Researcher: What is the target, and where does the binder sit on it?

Modeller: It is a DUF732 domain-containing protein from Vibrio, and the modelled site is mostly helical, with a few loop residues. All structures and binding outcomes here are computed rather than measured.

Researcher: The target sequence is: MKKSVTFRLIALALTLFTGTQAMALTVNPPPTTETFIQQARCGGYAAFLAKEANIPQYQDRMFKHIEQAAMTTLALNPDLTEGEAVVTAASEAARQLGWEQANAFHSGNMQTHQKMIMSQYIEQCS

The starting antibody Fv is: VH: QITLKESGPTLVKPTQTLTLTCTVSGFSLTKSAVHWIRQPPGKALEWLGVIYPKGDTDYNAAFMSRLTITKDNSKNQVVLTMNNMDPVDTATYYCARDESGDFYFRYWGQGTLVTVSS VL: DIQMTQSPSSLSASVGDRVTITCKASQDINKYVAWYQQKPGKAPKLLIYDASNRATGVPDRFSGSGYGTDFTFTISSLQPEDIATYFCQQSNFVLATFGQGTKLEIK

Modelled complex:
Amino acid sequence: MKKSVTFRLIALALTLFTGTQAMALTVNPPPTTETFIQQARCGGYAAFLAKEANIPQYQDRMFKHIEQAAMTTLALNPDLTEGEAVVTAASEAARQLGWEQANAFHSGNMQTHQKMIMSQYIEQCS
Amino acid sequence: QITLKESGPTLVKPTQTLTLTCTVSGFSLTKSAVHWIRQPPGKALEWLGVIYPKGDTDYNAAFMSRLTITKDNSKNQVVLTMNNMDPVDTATYYCARDESGDFYFRYWGQGTLVTVSS
Amino acid sequence: DIQMTQSPSSLSASVGDRVTITCKASQDINKYVAWYQQKPGKAPKLLIYDASNRATGVPDRFSGSGYGTDFTFTISSLQPEDIATYFCQQSNFVLATFGQGTKLEIK
């Protein structure tokens, strides 16, 4: 019955791209590897807030950040398919989520970690 | 000197849409979050939602289907829009500043009473 | 959602009395609680944040304590201008929720 958090993120990200319209390639800010990493990290932070802090509105934010990271990936690597770009972005976001979950568990203070992630998200992503 | 002031209609009919404007002074909307909080007469404060410095929003789940918060940084204005008003939505509506994103409301507007009645 | 349950709902005390108001959170919220004063017709005023820190300009007679789920707000020597309703608020991780308030009157 139990599915990994990484698997759930990938499945959710894939459903984002099964729509009936092609994703428009709009990248703002300019596409760089640093921009991709920041966008994917923000996806991971939003995923953490949605799941661990139980703030459901952050699930939509996670998807928006992953979508932006996928668009940045496509701009940097135009030979990729949209599906490959989404998997790349979702995988990086899932790595960030897993890292924050591990840190929260080992710290023994989930509430302090959640406030730290909210503060990081507000500063870097919101 | 930091100030916030709510303005808008004081009487709204059921099913109508409420639009309130919070005008701020003494700080930048690009550096502070602004929250909307209401208080029905004689009852507890209810947090409605927030708009963050970069424009993202969070809403109380009980209201999110009919609530929108927007802002114009250059006009120092934050706007609350709440659809399908009902008499139970009669309350004093406040905007409040959250400088750090820590959800401690250090500065409040004076509030505006909105009455929803037939 | 984290519920904040305040006690008592109302309270009468004399000038000079020590007044204590409590708040219980439905879940562990660490130290992340604030206390507000609200006078009739006015907006709330932040008095205490992070359970025990006084906001700027708040007199020393106001204090707070607690950790986890049980929080206490104290006025060490009640003054006539302290007539108000007092609210606790959690700021931990379900955005913000408020206690129902304690109405304080002077005998």
């Amino acid at each position: 019955m139990k599915k990994s958090v990484t698997f759930r993120l990938i499945a959710l990200a894939l459903t984002l791209f099964t729509g009936t319209q092609a994703m428009a390639l709009t990248v703002n800010p300019p596409p760089t590897t640093e921009t991709f990493i920041q966008q994917a990290r923000c996806g991971g932070y939003a995923a953490f807030l949605a799941k661990e802090a139980n703030i459901p509105q952050y699930q939509d934010r996670m998807f928006k950040h992953i979508e932006q990271a996928a668009m940045t990936t496509l701009a940097l690597n135009p030979d990729l398919t949209e599906g490959e770009a989404v998997v790349t972005a979702a995988s990086e976001a899932a790595r960030q989520l897993g890292w924050e979950q591990a840190n929260a568990f080992h710290s023994g203070n989930m509430q302090t970690h959640q406030k730290m992630i909210m503060s990081q998200y507000i500063e870097q992503c919101s | 000197q930091i100030t916030l002031k709510e303005s808008g209609p004081t009487l709204v009919k059921p099913t109508q849409t409420l639009t309130l404007t919070c005008t701020v002074s003494g700080f930048s909307l690009t550096k502070s979050a602004v929250h909307w909080i209401r208080q029905p007469p004689g009852k507890a404060l209810e947090w409605l939602g927030v708009i963050y410095p970069k424009g993202d929003t969070d809403y109380n789940a009980a209201f999110m289907s009919r609530l929108t918060i927007t802002k114009d940084n250059s006009k120092n204005q934050v706007v609350l829009t709440m659809n399908n008003m009902d008499p139970v939505d009669t309350a004093t509506y406040y905007c409040a500043r959250d400088e750090s994103g820590d959800f401690y409301f250090r500065y409040w507007g004076q509030g505006t009473l909105v009455t929803v009645s037939s | 959602d984290i519920q904040m349950t305040q006690s008592p709902s109302s309270l009468s005390a004399s000038v000079g009395d020590r007044v204590t108001i409590t708040c219980k959170a439905s879940q562990d919220i660490n130290k992340y609680v604030a206390w507000y004063q609200q006078k009739p017709g006015k907006a709330p005023k932040l008095l205490i944040y992070d359970a025990s820190n006084r906001a700027t300009g708040v007199p020393d007679r106001f204090s707070g304590s607690g950790y986890g789920t049980d929080f206490t707000f104290t006025i060490s020597s009640l003054q006539p201008e302290d007539i108000a309703t007092y609210f606790c608020q959690q700021s931990n991780f379900v955005l913000a929720t408020f206690g129902q308030g304690t109405k304080l009157e002077i005998k």

HC and LC mark its heavy and light chains, each numbered sequentially. What does HC Y52L + LC Y32H do?

Modeller: Computed binding goes down, so the starting design remains the parent sequence, the one we build on. Tyrosines in CDR-H2 and CDR-L1 are replaced, but neither design can be placed reliably on the target, so contacts offer no explanation.

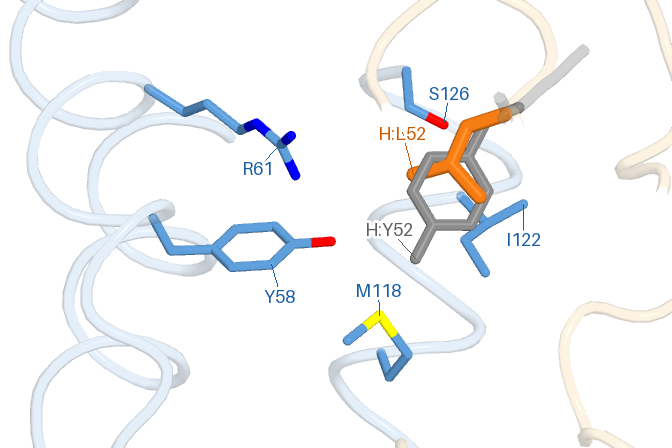
HC Y52L, with the old side chain gray, the new one orange, and target Y58, R61, M118, I122 and S126 blue. These views use one predicted model apiece and draw its polar contacts as dashes; a bond that most other predictions lack is treated as absent in the text.

Researcher: And HC D58W?

Modeller: It is expected to hurt and is dropped. A small acid in CDR-H2 becomes a bulky aromatic, again without a dependable structure to interpret.

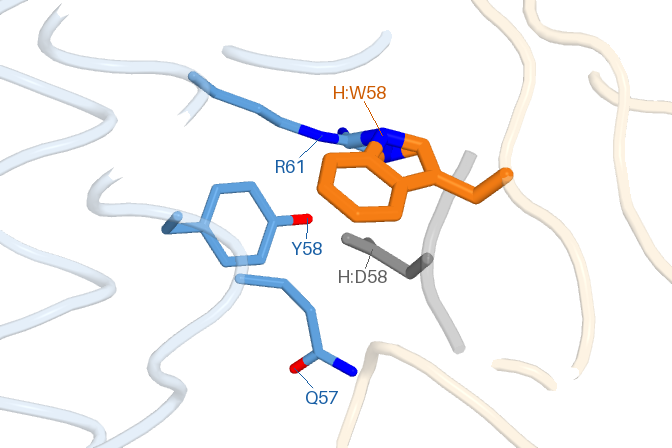
HC D58W beside target Q57, Y58 and R61.

Researcher: What about HC D56E + HC T57Q?

Modeller: Computed binding goes up, and this mutant becomes the parent sequence. The complex is now well defined. HC E56 forms a salt bridge with target R61, a hydrogen bond to target Y121 and a backbone hydrogen bond with target S126. HC Q57 adds a backbone hydrogen bond to target R61. Glutamate's extra methylene may supply useful reach, though the two mutations are not separated.

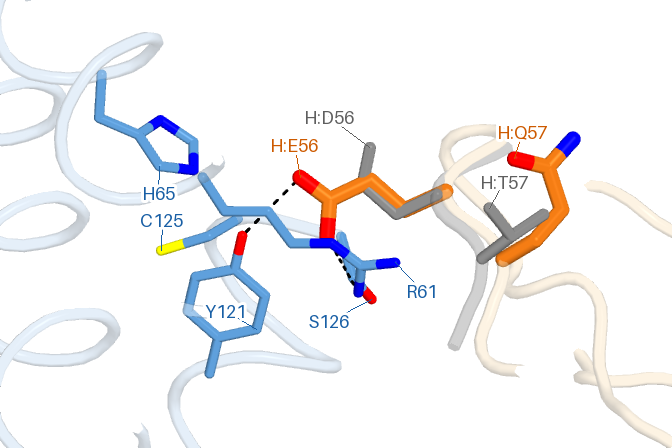
HC D56E + HC T57Q with target R61, H65, Y121 and S126.

Researcher: How does HC Y52W + HC E56R + HC D102E fare?

Modeller: The combination is expected to hurt, and the parent sequence stays. There, HC Y52 rests against target I122 and S126, HC E56 pairs with target R61, and HC D102 makes a backbone hydrogen bond to target K115. The mutant's placement is uncertain. Repulsion between the new arginine and target R61 is one plausible cause.

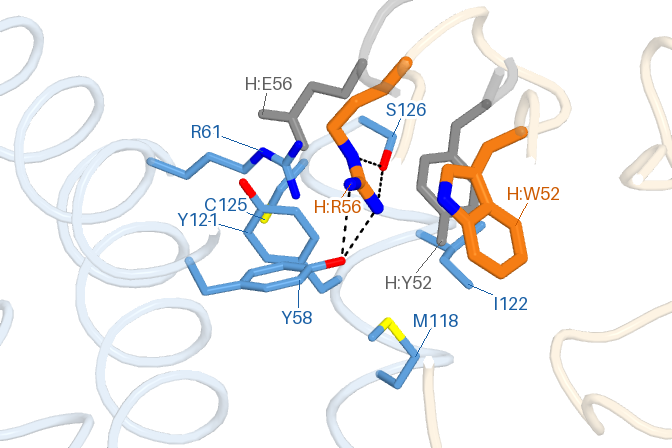
HC E56R + HC Y52W near target R61, Y121, I122 and S126.

Researcher: What happens with LC N92L?

Modeller: It is expected to help and is carried forward. In CDR-L3, the asparagine only grazes target Q111 and K115. Leucine lies against target Q111 and Q114, with a backbone hydrogen bond to the latter. Better packing on this helix probably outweighs a lost hydrogen bond between HC D58 and target Q57.

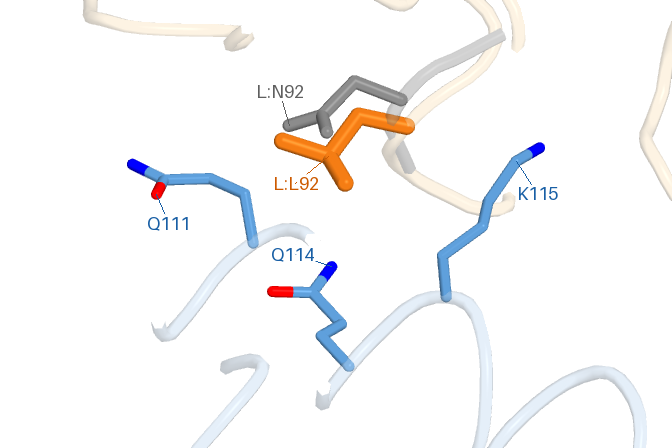
LC N92L with target Q111, Q114 and K115.

Researcher: And HC Y52L by itself?

Modeller: Computed binding goes up sharply, giving a new parent sequence. Leucine touches target I122 and S126, just as tyrosine does, but its neighbours gain. HC E56 hydrogen-bonds to target H65, while target Q57 gains a backbone hydrogen bond with HC Y59 and contact with framework residue HC M64. The smaller side chain may let the loop settle closer. The earlier mutant containing this leucine also carries LC Y32H and has a different background, either of which could explain the contrast.

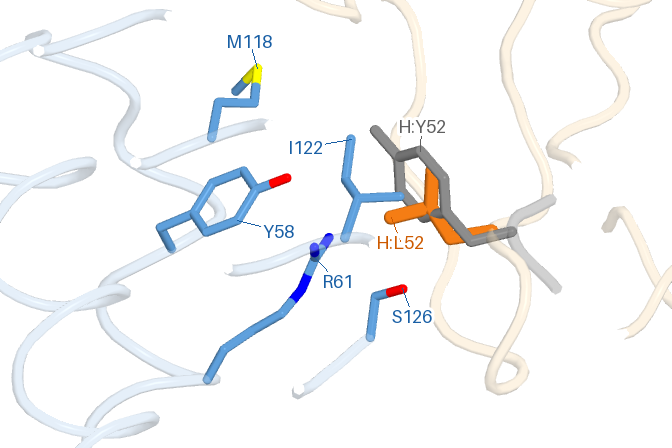
HC Y52L among target Y58, R61, M118, I122 and S126.

Researcher: What does HC P53A + LC F93S do?

Modeller: Computed binding goes down, so neither is kept. HC P53 touches target I122, whereas alanine makes no lasting contact. LC F93 nestles against target A53, I55, Q114 and M118, while serine only brushes I55 and Q114. Lost hydrophobic packing at either position could be responsible, despite new light-chain hydrogen bonds elsewhere.

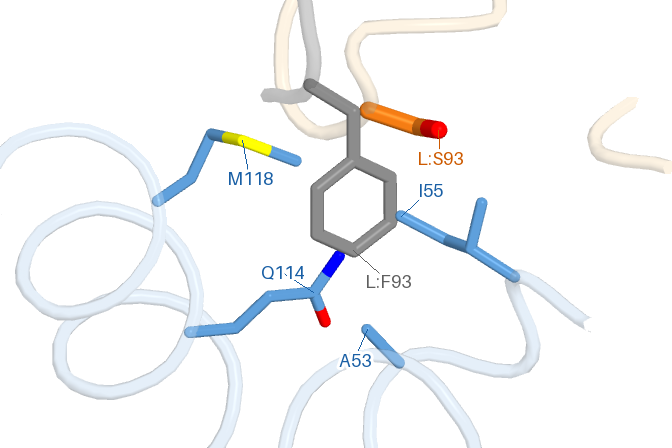
LC F93S with target A53, I55, Q114 and M118.

Researcher: How about HC G55Y + HC E56D + LC Y32F?

Modeller: This set is expected to hurt badly and is discarded. HC Y55 preserves glycine's backbone bond with target S126. HC D56 makes salt bridges with target R61 and K64 but lacks glutamate's hydrogen bonds to target H65 and Y121. LC F32 still packs but, having no hydroxyl, loses the hydrogen bond to target T112. Those polar losses may matter, though no single mutation can be blamed.

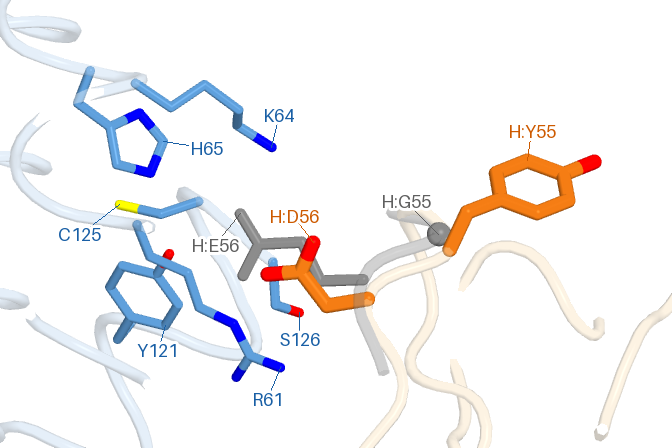
HC E56D + HC G55Y near target R61, K64, H65, Y121 and S126.

Researcher: And LC F93Y?

Modeller: Computed binding goes down steeply, so phenylalanine stays. Tyrosine retains contact with target A53 but loses target I55, Q114 and M118. Its added hydroxyl probably fits poorly in this largely nonpolar patch, through either crowding or the cost of burying a polar group.

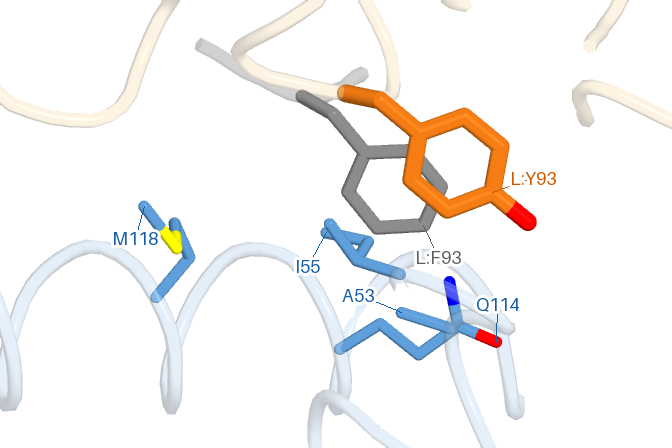
LC F93Y beside target A53, I55, Q114 and M118.

Researcher: What comes of HC K54R + LC V94N?

Modeller: The pair is expected to hurt greatly, leaving the parent sequence unchanged. Arginine trades lysine's contact with target C125 for hydrogen bonds to the backbone of target Q124 and S126. LC V94 sits against target M118 and I122, whereas asparagine finds no stable partner, and HC F103 also loses target I122. Disrupted hydrophobic packing seems the likelier cause, but it is not isolated.

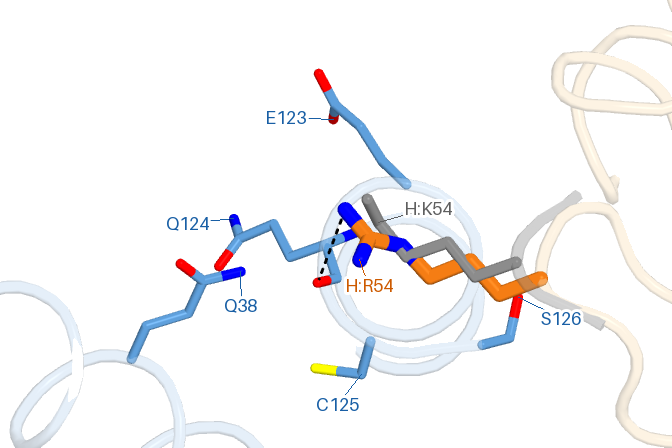
HC K54R with target Q124, C125 and S126.

Researcher: What about HC K54G + HC D98A + LC N30S?

Modeller: Computed binding goes up, and all three enter the parent sequence. HC G54 exchanges lysine's packing on target Q124, C125 and S126 for a backbone hydrogen bond to S126. LC S30 still touches target Q111 but loses asparagine's hydrogen bond to target N109. HC position 98 has no persistent target contact in either form.

Elsewhere, salt bridges appear between HC E56 and target K64 and between HC D102 and target K115. That lysine also switches its backbone hydrogen bond from LC S91 to HC G101. The benefit may therefore come indirectly, from loop adjustment, with each mutation's share unknown.

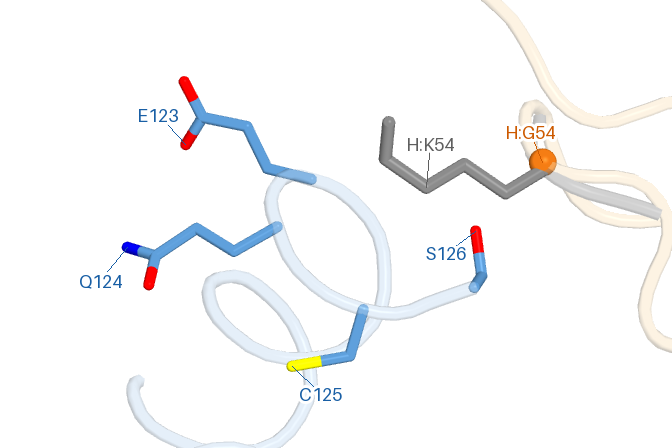
HC K54G near target E123, Q124, C125 and S126.

Researcher: And HC G54N + HC D58M + LC F93V?

Modeller: Computed binding goes far down, and the mutant is set aside. It has no reliable placement. In the parent sequence, HC G54 bonds to target S126, HC D58 engages target Y58 and R61, and LC F93 covers the patch around target I55 and M118. Disturbing any of these could contribute.

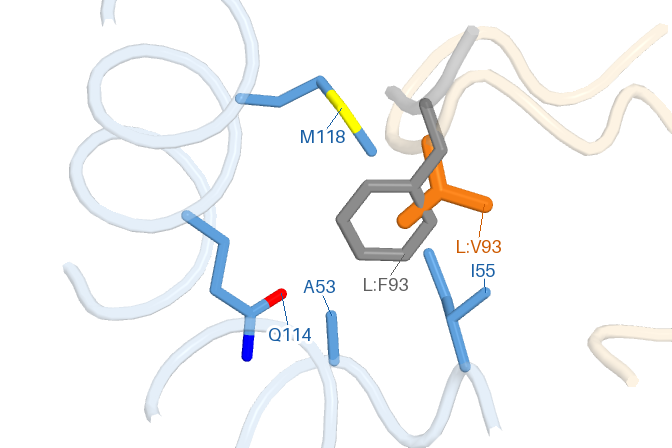
LC F93V with target A53, I55, Q114 and M118.

Researcher: What does HC D58S do alone?

Modeller: It is expected to hurt severely and is not kept. Aspartate packs against and hydrogen-bonds to target Y58 while forming a salt bridge with target R61. Serine is shorter and neutral, and with it the complex becomes uncertain, suggesting that the carboxylate is an anchor.

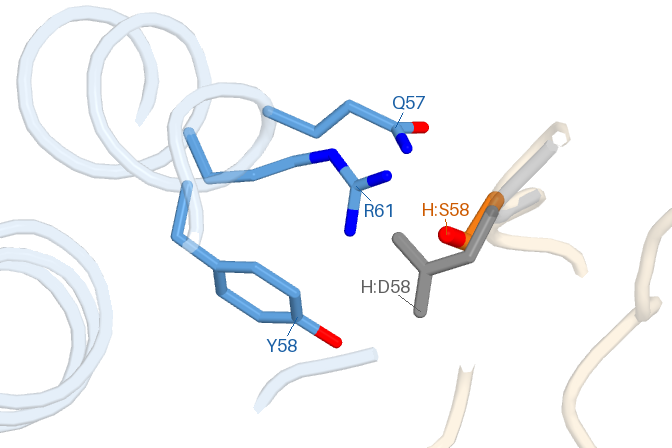
HC D58S, overlaid on the parent sequence's pose, with target Q57, Y58 and R61.

Researcher: How does HC E56T + HC Y59N + HC F103M compare?

Modeller: Computed binding goes down a long way, so the parent sequence stands. HC T56 still touches target R61 but loses the salt bridges to target R61 and K64 and the hydrogen bond to target Y121. HC N59 only skims target Q57, where tyrosine has a backbone hydrogen bond. HC M103 keeps target M118 and I122 while exchanging target K115 for S119. The missing charge is a plausible cause, though the other mutations may contribute.

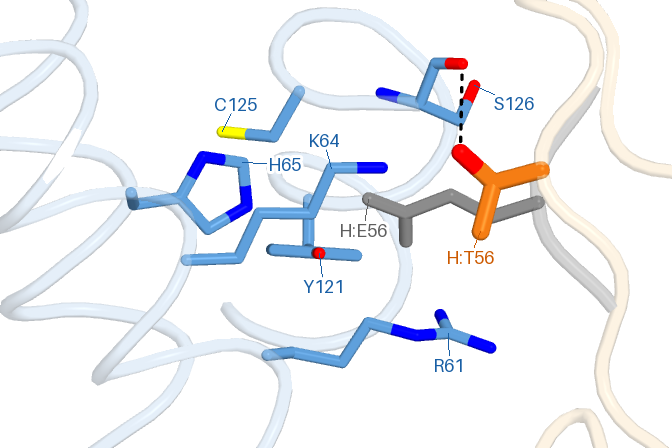
HC E56T beside target R61, K64, Y121 and S126.

Researcher: And HC D58Q?

Modeller: It is expected to hurt a great deal, so aspartate stays. The mutant cannot be positioned with confidence. Glutamine can hydrogen-bond, but it is longer and uncharged, which suggests that polarity alone cannot replace aspartate's interactions with target Y58 and R61.

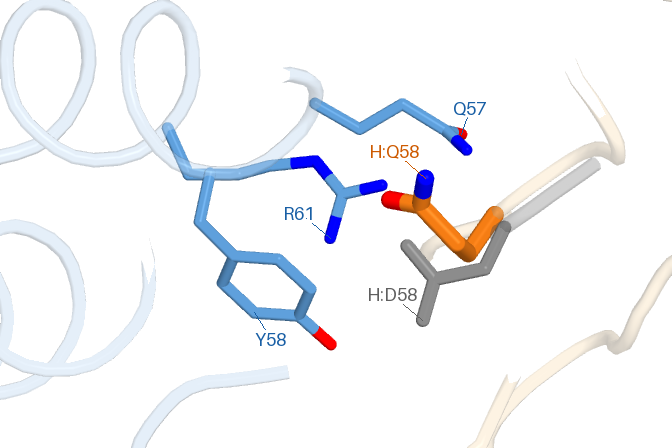
HC D58Q, overlaid on the parent sequence's pose, with target Q57, Y58 and R61.

Researcher: Which design ranks best overall?

Modeller: The one carrying HC Y52L + HC K54G + HC D56E + HC T57Q + HC D98A + LC N30S + LC N92L. Its computed binding is far above the start's, and its predicted interface is confident.

Its sequence is: VH: QITLKESGPTLVKPTQTLTLTCTVSGFSLTKSAVHWIRQPPGKALEWLGVILPGGEQDYNAAFMSRLTITKDNSKNQVVLTMNNMDPVDTATYYCARAESGDFYFRYWGQGTLVTVSS VL: DIQMTQSPSSLSASVGDRVTITCKASQDISKYVAWYQQKPGKAPKLLIYDASNRATGVPDRFSGSGYGTDFTFTISSLQPEDIATYFCQQSLFVLATFGQGTKLEIK

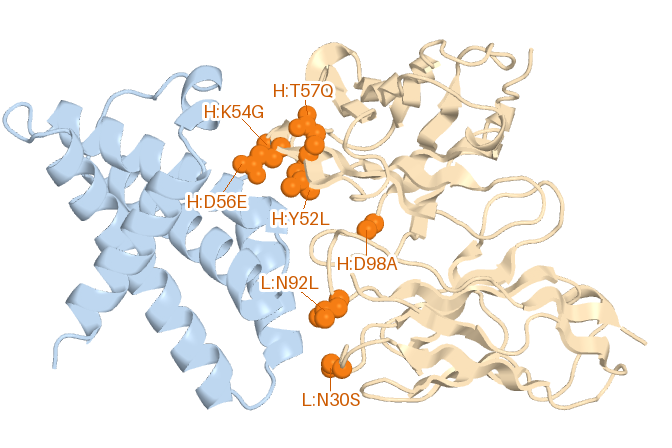
The whole final complex, with the target pale blue, the binder pale orange and side chains that differ from the start as orange spheres.

Researcher: What does this target want from a binder?

Modeller: The predictions favor two acids in CDR-H2: glutamate at HC 56, reaching target R61, K64 and Y121, and aspartate at HC 58, facing target Y58 and R61. They also favor nonpolar cover, with LC F93 on target A53, I55 and M118, and LC V94 and HC F103 on target M118 and I122. Leucine is preferred to tyrosine at HC 52, beside target I122, and to asparagine at LC 92, beside target Q111.

The clearest things to avoid are removing the acid at HC 58 and adding a hydroxyl to LC F93. With less certainty, because the evidence comes from combined mutations, the predictions also argue against shortening HC E56 or reversing its charge, making LC V94 polar, and replacing HC P53 or LC Y32.